A nanobody against a Moraxella CDI immunity protein

This site asks a binder to cover greasy side chains while accommodating the charged ones beside them. The target, a CDI immunity protein domain-containing protein from Moraxella, presents helices that mix aromatic and aliphatic residues with acids and lysines, next to a loop bearing phenylalanines. Burying the nonpolar surface can pay, but a charge buried along with it gives up its water and needs a partner.

Target sequence: MNTIFNNIDVLDKFSTAKLFFNLVYQDNYFLTVIDYLIDRHGFVSDDIGCVFPDPDSYYEEDHFDGVRFFIGGQELTVSDDEFKNLLYEACEKYNKIHPNYNFFGTEPD

Starting nanobody (VHH): QVKLEESGGGLVQAGGSLRLSCAASGRTSDLFGAGWFRQTPGKERELVAAIMMLGSSTHYADSVKGRFTISRDNAKSTVYLQMNSLKPEDTAVYYCAALDIIPREEYWGPGTQVTVSS

Predicted structure:
């Protein structure tokens, strides 16, 4: 089926994040998830997700640095700059598949 | 902050061409995209063309497809709009805009007048 990131190298440092974007794209949630992540609102569905630290959380595991992607038992935490680059790359690849979509619009959602 | 300034507008006869330039200054390395909007008196601004700053993805309004081309030069922090086969209905103030989405920020130039005489 269609993917955002093609030919992900097994040695790719960002493979978990790229697979996350492929999974949400395949489930037809890509644009909704992008809107969540832009606002630093986590997204979790079944055993996949992208979550942000919460320094006010009661739970110590929420006190991490960066942004965390997970797929089942696989986990990747990236810096905020790496997250921004990954998200922007995902949006660009989405737009190549969907050239009529306008991220620049006044009312994208 | 990002500051945008357009140039290249003016008066041109129908069928002619113009090239608009949008020079960006300030923090430009993290922008998501840039584009051109236009506005005639009494109407809302409409998107004309957009380009993503990563990669080469572009978007055009149906009314300009095949006639206008958006491009960029990242080394000069400049976005261009090549306008060919101009029509009187292309007459408008053209605005350069830049977008960042983390956080969501929009930056606008002051605009440049394009007038296409019949």

All structures and effects described here were computed, and none was measured by experiment. Residues are numbered sequentially along each chain, not by an antibody scheme. Each candidate carried one swap in the binder and was compared with the parent, the best design up to that point.

In the starting model, the binder's CDR3 lay against the target's Ile38, Lys84, Leu87 and Tyr88, while CDR2 covered the stretch from Tyr88 to Asn95. CDR1 reached Tyr88, Cys91 and Phe103, and side chains from the framework, CDR2 and CDR3 gathered around the target's Phe104.

The first candidate, p.Ala34Tyr, was predicted to bind the target much more loosely. Ala34 in CDR1 had only grazed the target's Phe104, and with tyrosine there the model could not place the binder reliably. The large ring probably did not fit in the space that had held a methyl group. The starting design remained the parent.

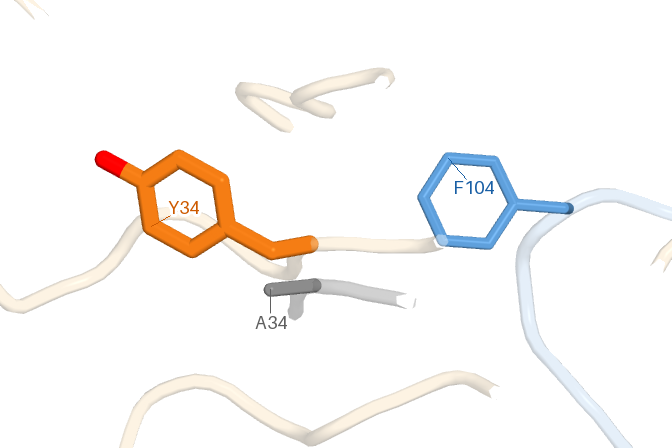
The p.Ala34Tyr swap near the target's Phe104, with the old side chain in gray, the new one in orange and target residues in blue. These views use one predicted model apiece and draw its polar contacts as dashes; the text follows the consensus of the predictions, so the two can differ.

According to the model, p.Ile102Leu likely had no real effect on binding. Ile102 in CDR3 had rested on the target's Ile38, Lys84, Leu87 and Tyr88, with backbone hydrogen bonds to Lys84 and Tyr88. Leucine lay against Ile38, Arg40, Phe83 and Lys84 and bonded backbone to backbone with Ile38. The binder's Pro103 and Arg104 gained contacts, while its Asp100 and Ile101 lost hydrogen bonds to the target's Tyr88. The loop appeared to trade one grip for an equivalent one, and the swap was not kept.

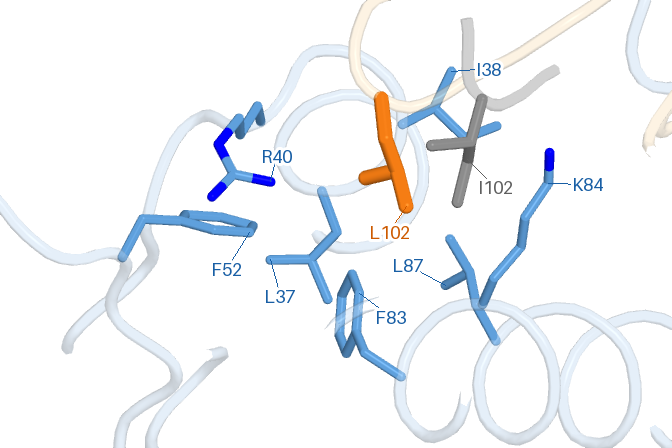
The p.Ile102Leu swap among target residues including Ile38, Arg40, Phe83, Lys84 and Leu87.

For p.Gly55Asp, the computed verdict on binding was strongly unfavorable. Gly55 in CDR2 had sat at the edge of the target's Glu92, and the aspartate variant gave no dependable complex. Facing acids may have repelled each other, or the loop may have needed the small size and backbone freedom of glycine.

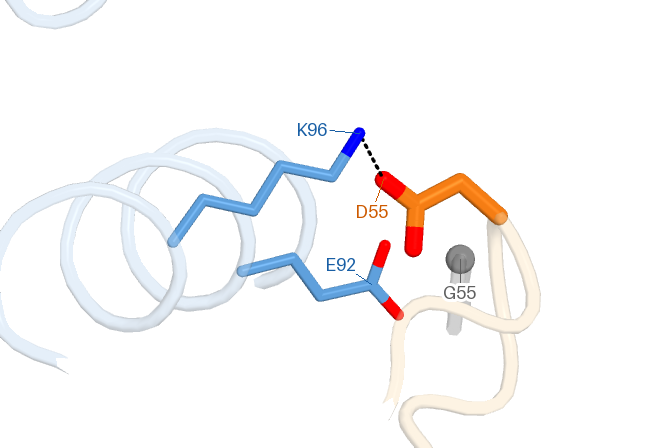
The p.Gly55Asp swap with the target's Glu92 and Lys96.

With p.Leu54Ile, the binder was expected to bind no differently. Leu54 in CDR2 had leaned on the target's Tyr88 and Glu89. Isoleucine kept only Tyr88, while the binder's framework Leu47 picked up the target's Phe104. Either aliphatic shape seemed adequate to cover the tyrosine, and the parent kept its leucine.

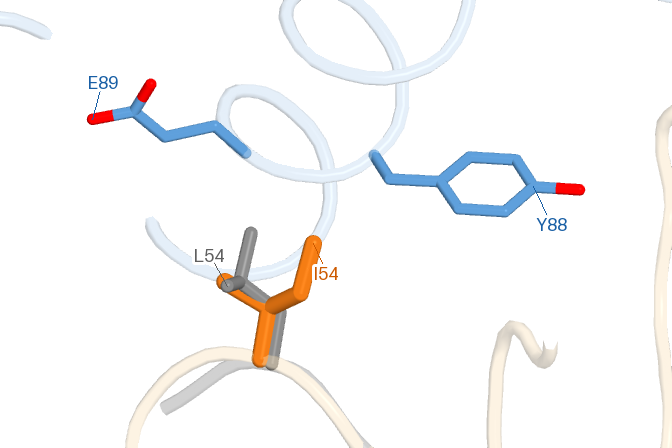
The p.Leu54Ile swap beside the target's Tyr88 and Glu89.

Relative to the parent, p.Leu54Pro seemed to disfavor the modelled complex. The leucine's packing on the target's Tyr88 and Glu89 gave way to an uncertain placement of the whole binder. Unlike isoleucine, proline restricts the backbone and removes its amide hydrogen, which may have distorted CDR2.

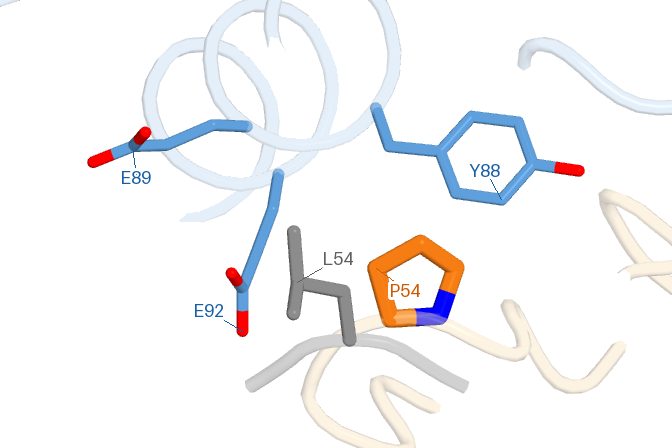
The p.Leu54Pro swap with the target's Tyr88, Glu89 and Glu92.

Once p.Asp100Thr was introduced, the predicted binding was looser. Asp100 in CDR3 had formed a salt bridge with the target's Lys84 and a hydrogen bond with Tyr88, whereas threonine merely brushed Tyr88. The binder's Ile102 also lost its hold on that tyrosine, although its Asp30 gained a backbone hydrogen bond there. A neutral side chain could not replace the charge pair, and the carboxylate may also have helped to seat the loop.

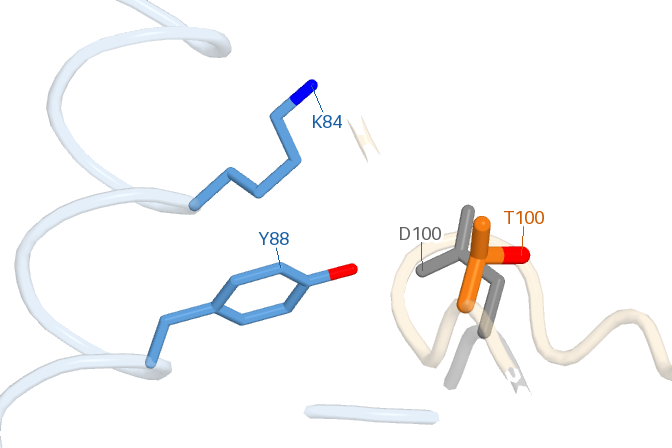
The p.Asp100Thr swap facing the target's Lys84 and Tyr88.

The model indicated that p.Met52Arg likely diminished binding a great deal. Met52 in CDR2 had nestled among the target's Cys91, Glu92, Asn95 and Phe103, and no convincing arrangement emerged with arginine. Although Glu92 offered an opposite charge, the position was probably too enclosed and nonpolar for a guanidinium group.

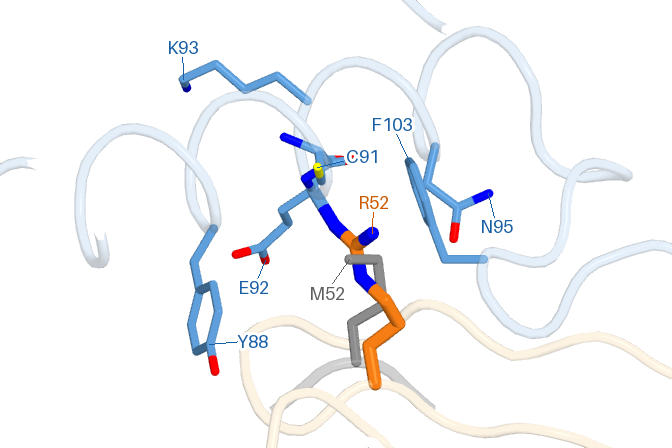
The p.Met52Arg swap among target residues including Cys91, Glu92, Asn95 and Phe103.

The predicted verdict on p.Ala98Val was unfavorable. Ala98, at the base of CDR3, had made only glancing contact with the target's Phe104, and valine left the binding mode unresolved. The contacts say little about why, though a branched side chain may have crowded the foot of the loop.

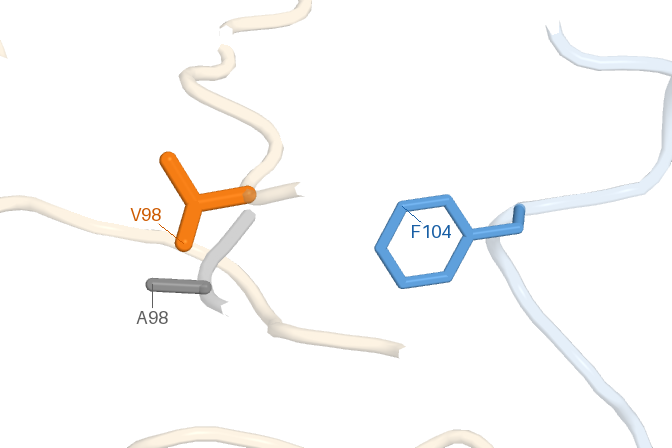
The p.Ala98Val swap near the target's Phe104.

The swap p.Gly55His made the binder bind worse in the calculations. Glycine had just reached the target's Glu92, and histidine yielded no trustworthy complex. Since a mostly neutral ring had now lost ground as well as an acid, charge repulsion could not be the whole explanation. A need for glycine's compactness or flexibility fitted both results.

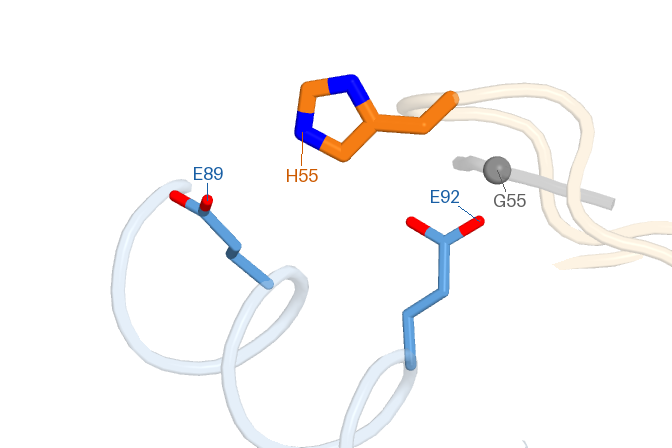
The p.Gly55His swap with the target's Glu89 and Glu92.

Compared with the parent, p.Ser57Lys appeared to disfavor the predicted complex strongly. Ser57 in CDR2 had hydrogen-bonded to both the backbone and side chain of the target's Glu92 and rested against Asn95. With lysine, the model settled on no clear orientation. A long cation presumably could not reproduce the close bonds of a small hydroxyl, and the target's nearby Lys96 may have repelled it.

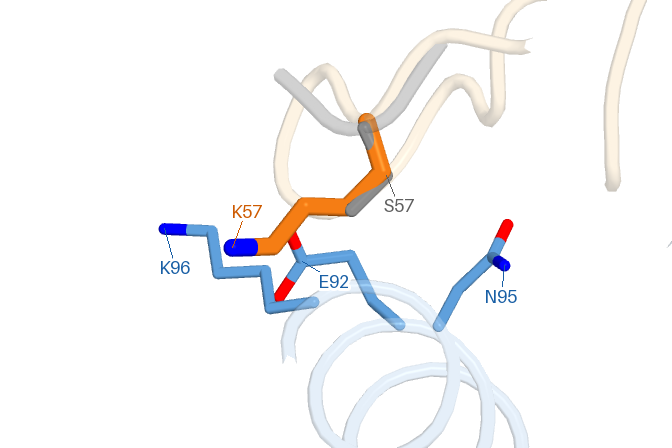
The p.Ser57Lys variant laid onto the earlier design's pose, with the target's Glu92, Asn95 and Lys96.

Carrying p.Ala34Trp, the binder was predicted to hold the target more loosely. Alanine's light touch on the target's Phe104 was again replaced by a complex too uncertain to interpret. The setback was smaller than with tyrosine, so it did not simply track size, but both results suggested too little room for an aromatic ring.

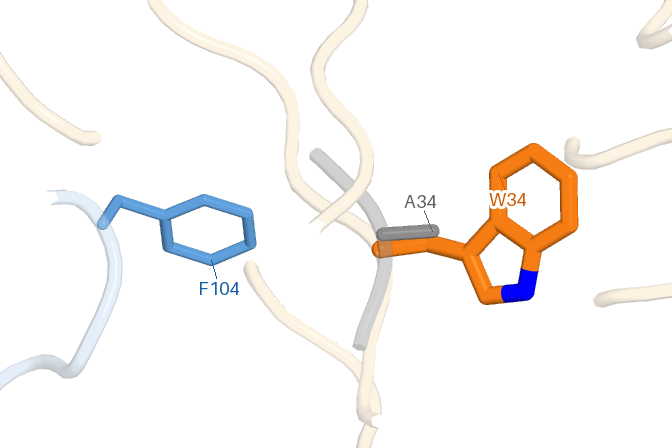
The p.Ala34Trp swap near the target's Phe104.

By the model's account, p.Ile102Glu likely weakened binding. Isoleucine had covered the target's Ile38, Leu87 and Tyr88 along with Lys84, and glutamate produced no credible docking. Given that leucine had been tolerated, this patch seemed to want a hydrocarbon side chain despite the basic residues around it.

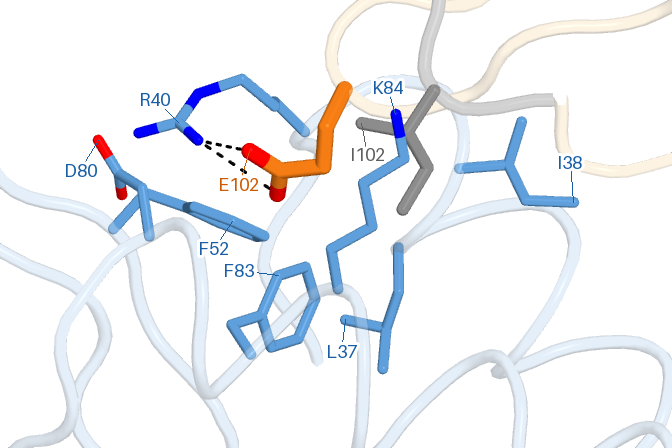
The p.Ile102Glu swap among target residues including Ile38, Arg40, Asp80, Phe83 and Lys84.

For p.Glu106Lys, the computed verdict was strongly favorable. Glu106 in CDR3 had made no lasting contact with the target, and lysine came only lightly against the target's Phe104, Glu107 and Asp109. Elsewhere, the binder's Arg45 and Trp108 gained packing on the target's Pro108, and its His59 on Phe104. Reversing the charge plausibly removed a repulsion from the target's acidic tail and let that tail settle against the framework. This candidate became the parent.

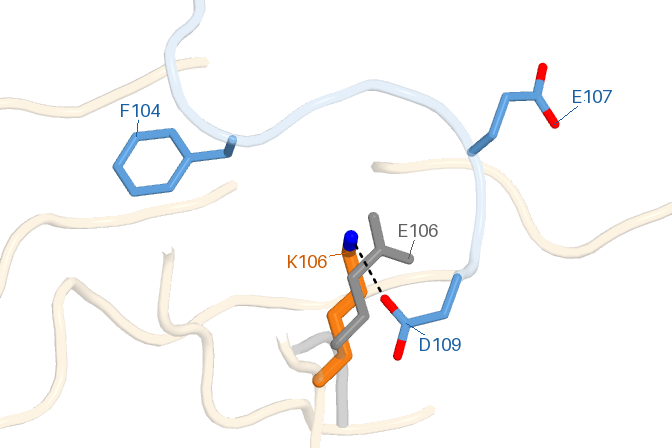
The p.Glu106Lys swap with the target's Phe104, Glu107 and Asp109.

On the new parent, p.Phe32Leu was expected to make binding worse. Phe32 in CDR1 had spanned the target's Tyr88, Cys91, Phe103 and Phe104, while leucine reached only Tyr88 and Phe103. Some contacts formed elsewhere, but the binder's Met52 and His59 let go of the target's Phe104, and its Arg45 left Pro108. The smaller side chain apparently underfilled an aromatic pocket, so phenylalanine stayed.

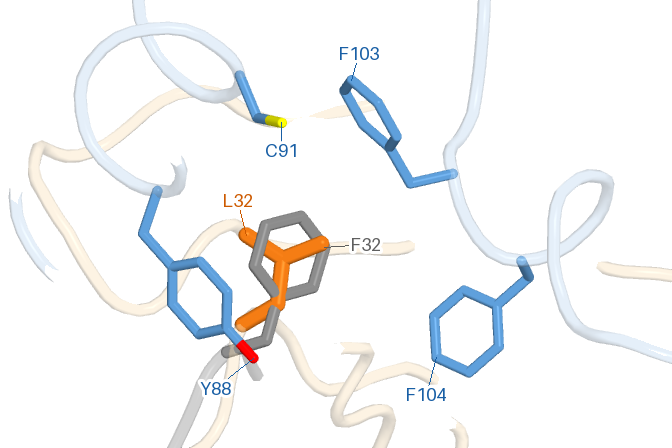
The p.Phe32Leu swap among the target's Tyr88, Cys91, Phe103 and Phe104.

Against the same parent, p.Phe32Ile seemed to disfavor the modelled complex sharply. The ring's contacts with the target's Tyr88, Cys91, Phe103 and Phe104 were succeeded by no well-defined interface. Isoleucine is as greasy and as large as leucine, so its branching next to the backbone may have added a poor fit to the loss of the ring.

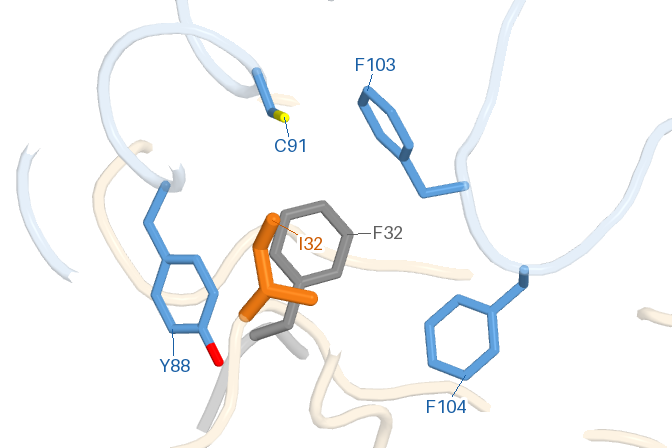
The p.Phe32Ile swap with the target's Tyr88, Cys91, Phe103 and Phe104.

With p.Ile101Gly in place, predicted binding was much looser. Ile101 in CDR3 had packed against the target's Ile38 and Tyr88 and made a backbone hydrogen bond to Tyr88. Glycine scarcely met either residue. The binder's Asp30 rearranged its polar contacts, while its Phe32 lost the target's Phe104 and its Met52 lost Asn95. Removing the side chain probably both uncovered nonpolar surface and slackened the loop.

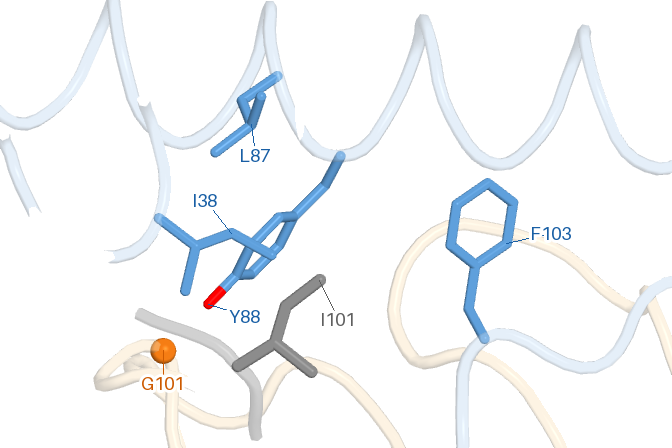
The p.Ile101Gly swap with the target's Ile38, Leu87, Tyr88 and Phe103.

In the model, p.Met52Phe likely enhanced binding. In this parent, methionine had touched the target's Glu92, Asn95, Phe103 and Phe104, and phenylalanine kept these while adding Cys91. The binder's Ser56 gained a backbone hydrogen bond to the target's Glu92 as its Leu54 lost contact there, and its Phe37 and Leu47 met the target's Thr106 and Phe104, respectively. A rigid, uncharged ring seemed to fill the hollow that had not accepted arginine. The swap joined p.Glu106Lys in the parent.

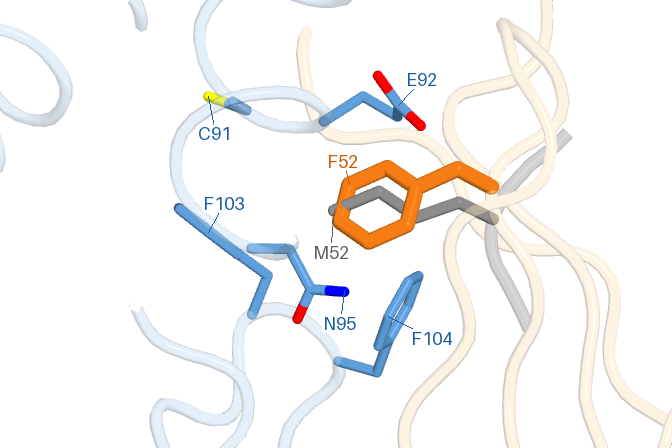
The p.Met52Phe swap among the target's Cys91, Glu92, Asn95, Phe103 and Phe104.

The predicted verdict on p.Gly33Leu was strongly unfavorable. Gly33 in CDR1 had only skimmed the target's Phe104, whereas leucine pressed on both Phe103 and Phe104. Contacts around it were reshuffled: the binder's Phe37 moved from the target's Thr106 to Phe104, its Phe32 lost Phe104, and its Asp30 lost a backbone hydrogen bond to Lys84. The added bulk seemed to displace better interactions than it supplied, and glycine was retained.

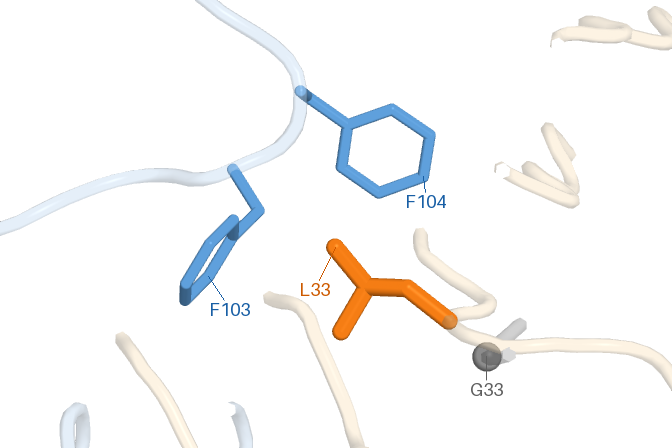
The p.Gly33Leu swap against the target's Phe103 and Phe104.

The swap p.Phe32Val was computed to make the binder bind far worse. Where phenylalanine had bridged the target's Tyr88, Cys91, Phe103 and Phe104, valine gave no reliable model of the complex. It is shorter than isoleucine and branched in the same way, which supported the inference that this pocket needed the reach and flat face of a ring.

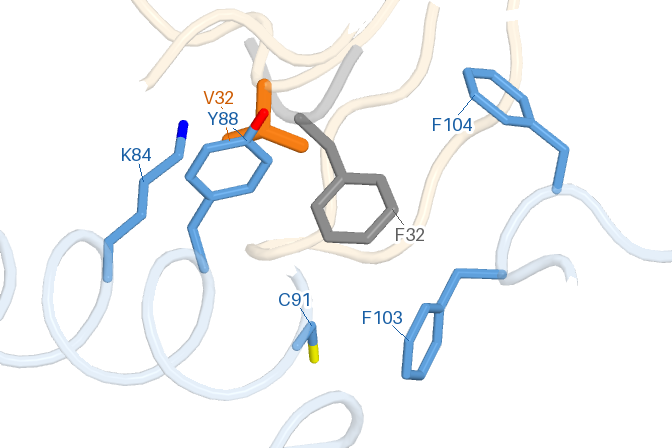
The p.Phe32Val swap with the target's Lys84, Tyr88, Cys91, Phe103 and Phe104.

The best design overall was p.Met52Phe/p.Glu106Lys. It was predicted to bind far better than the starting nanobody, with a confidently modelled interface in which the binder's Lys106 hydrogen-bonded to the backbone of the target's Glu107.

Final nanobody: QVKLEESGGGLVQAGGSLRLSCAASGRTSDLFGAGWFRQTPGKERELVAAIFMLGSSTHYADSVKGRFTISRDNAKSTVYLQMNSLKPEDTAVYYCAALDIIPREKYWGPGTQVTVSS

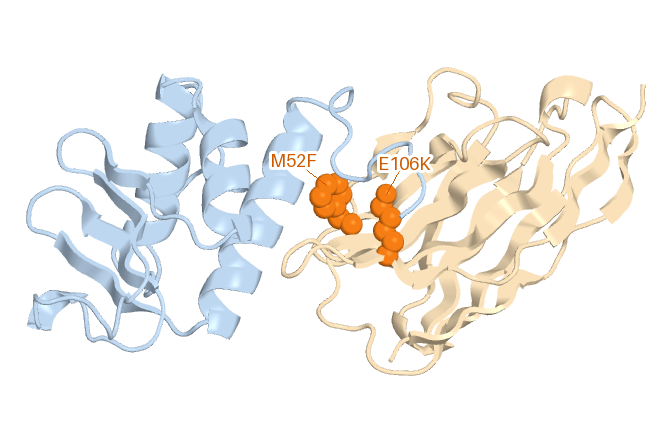
The whole final complex, with the target in pale blue, the binder in pale orange and the side chains changed by p.Met52Phe/p.Glu106Lys as orange spheres.

Taken together, the predictions favor a binder that fills the surface formed by the target's Tyr88, Cys91, Phe103 and Phe104 with aromatic rings, here phenylalanines at binder positions 32 and 52. They favor aliphatic side chains at binder positions 101 and 102 over the target's Ile38 and Tyr88, with isoleucine or leucine serving at 102, as either does at 54. The preferred polar partners are the binder's Asp100 for the target's Lys84 and Tyr88, its small Ser57 beside the target's Glu92 and Asn95, and lysine rather than glutamate at binder position 106, facing the target's acidic tail.

The predictions argue against charges at the binder's nonpolar positions 52 and 102, a long cation at 57, proline at 54, and smaller side chains at 32 or 101. They also favor leaving the binder's Gly33, Ala34, Gly55 and Ala98 small, since every enlargement tried at those positions lowered predicted binding, however little the original residue had touched the target.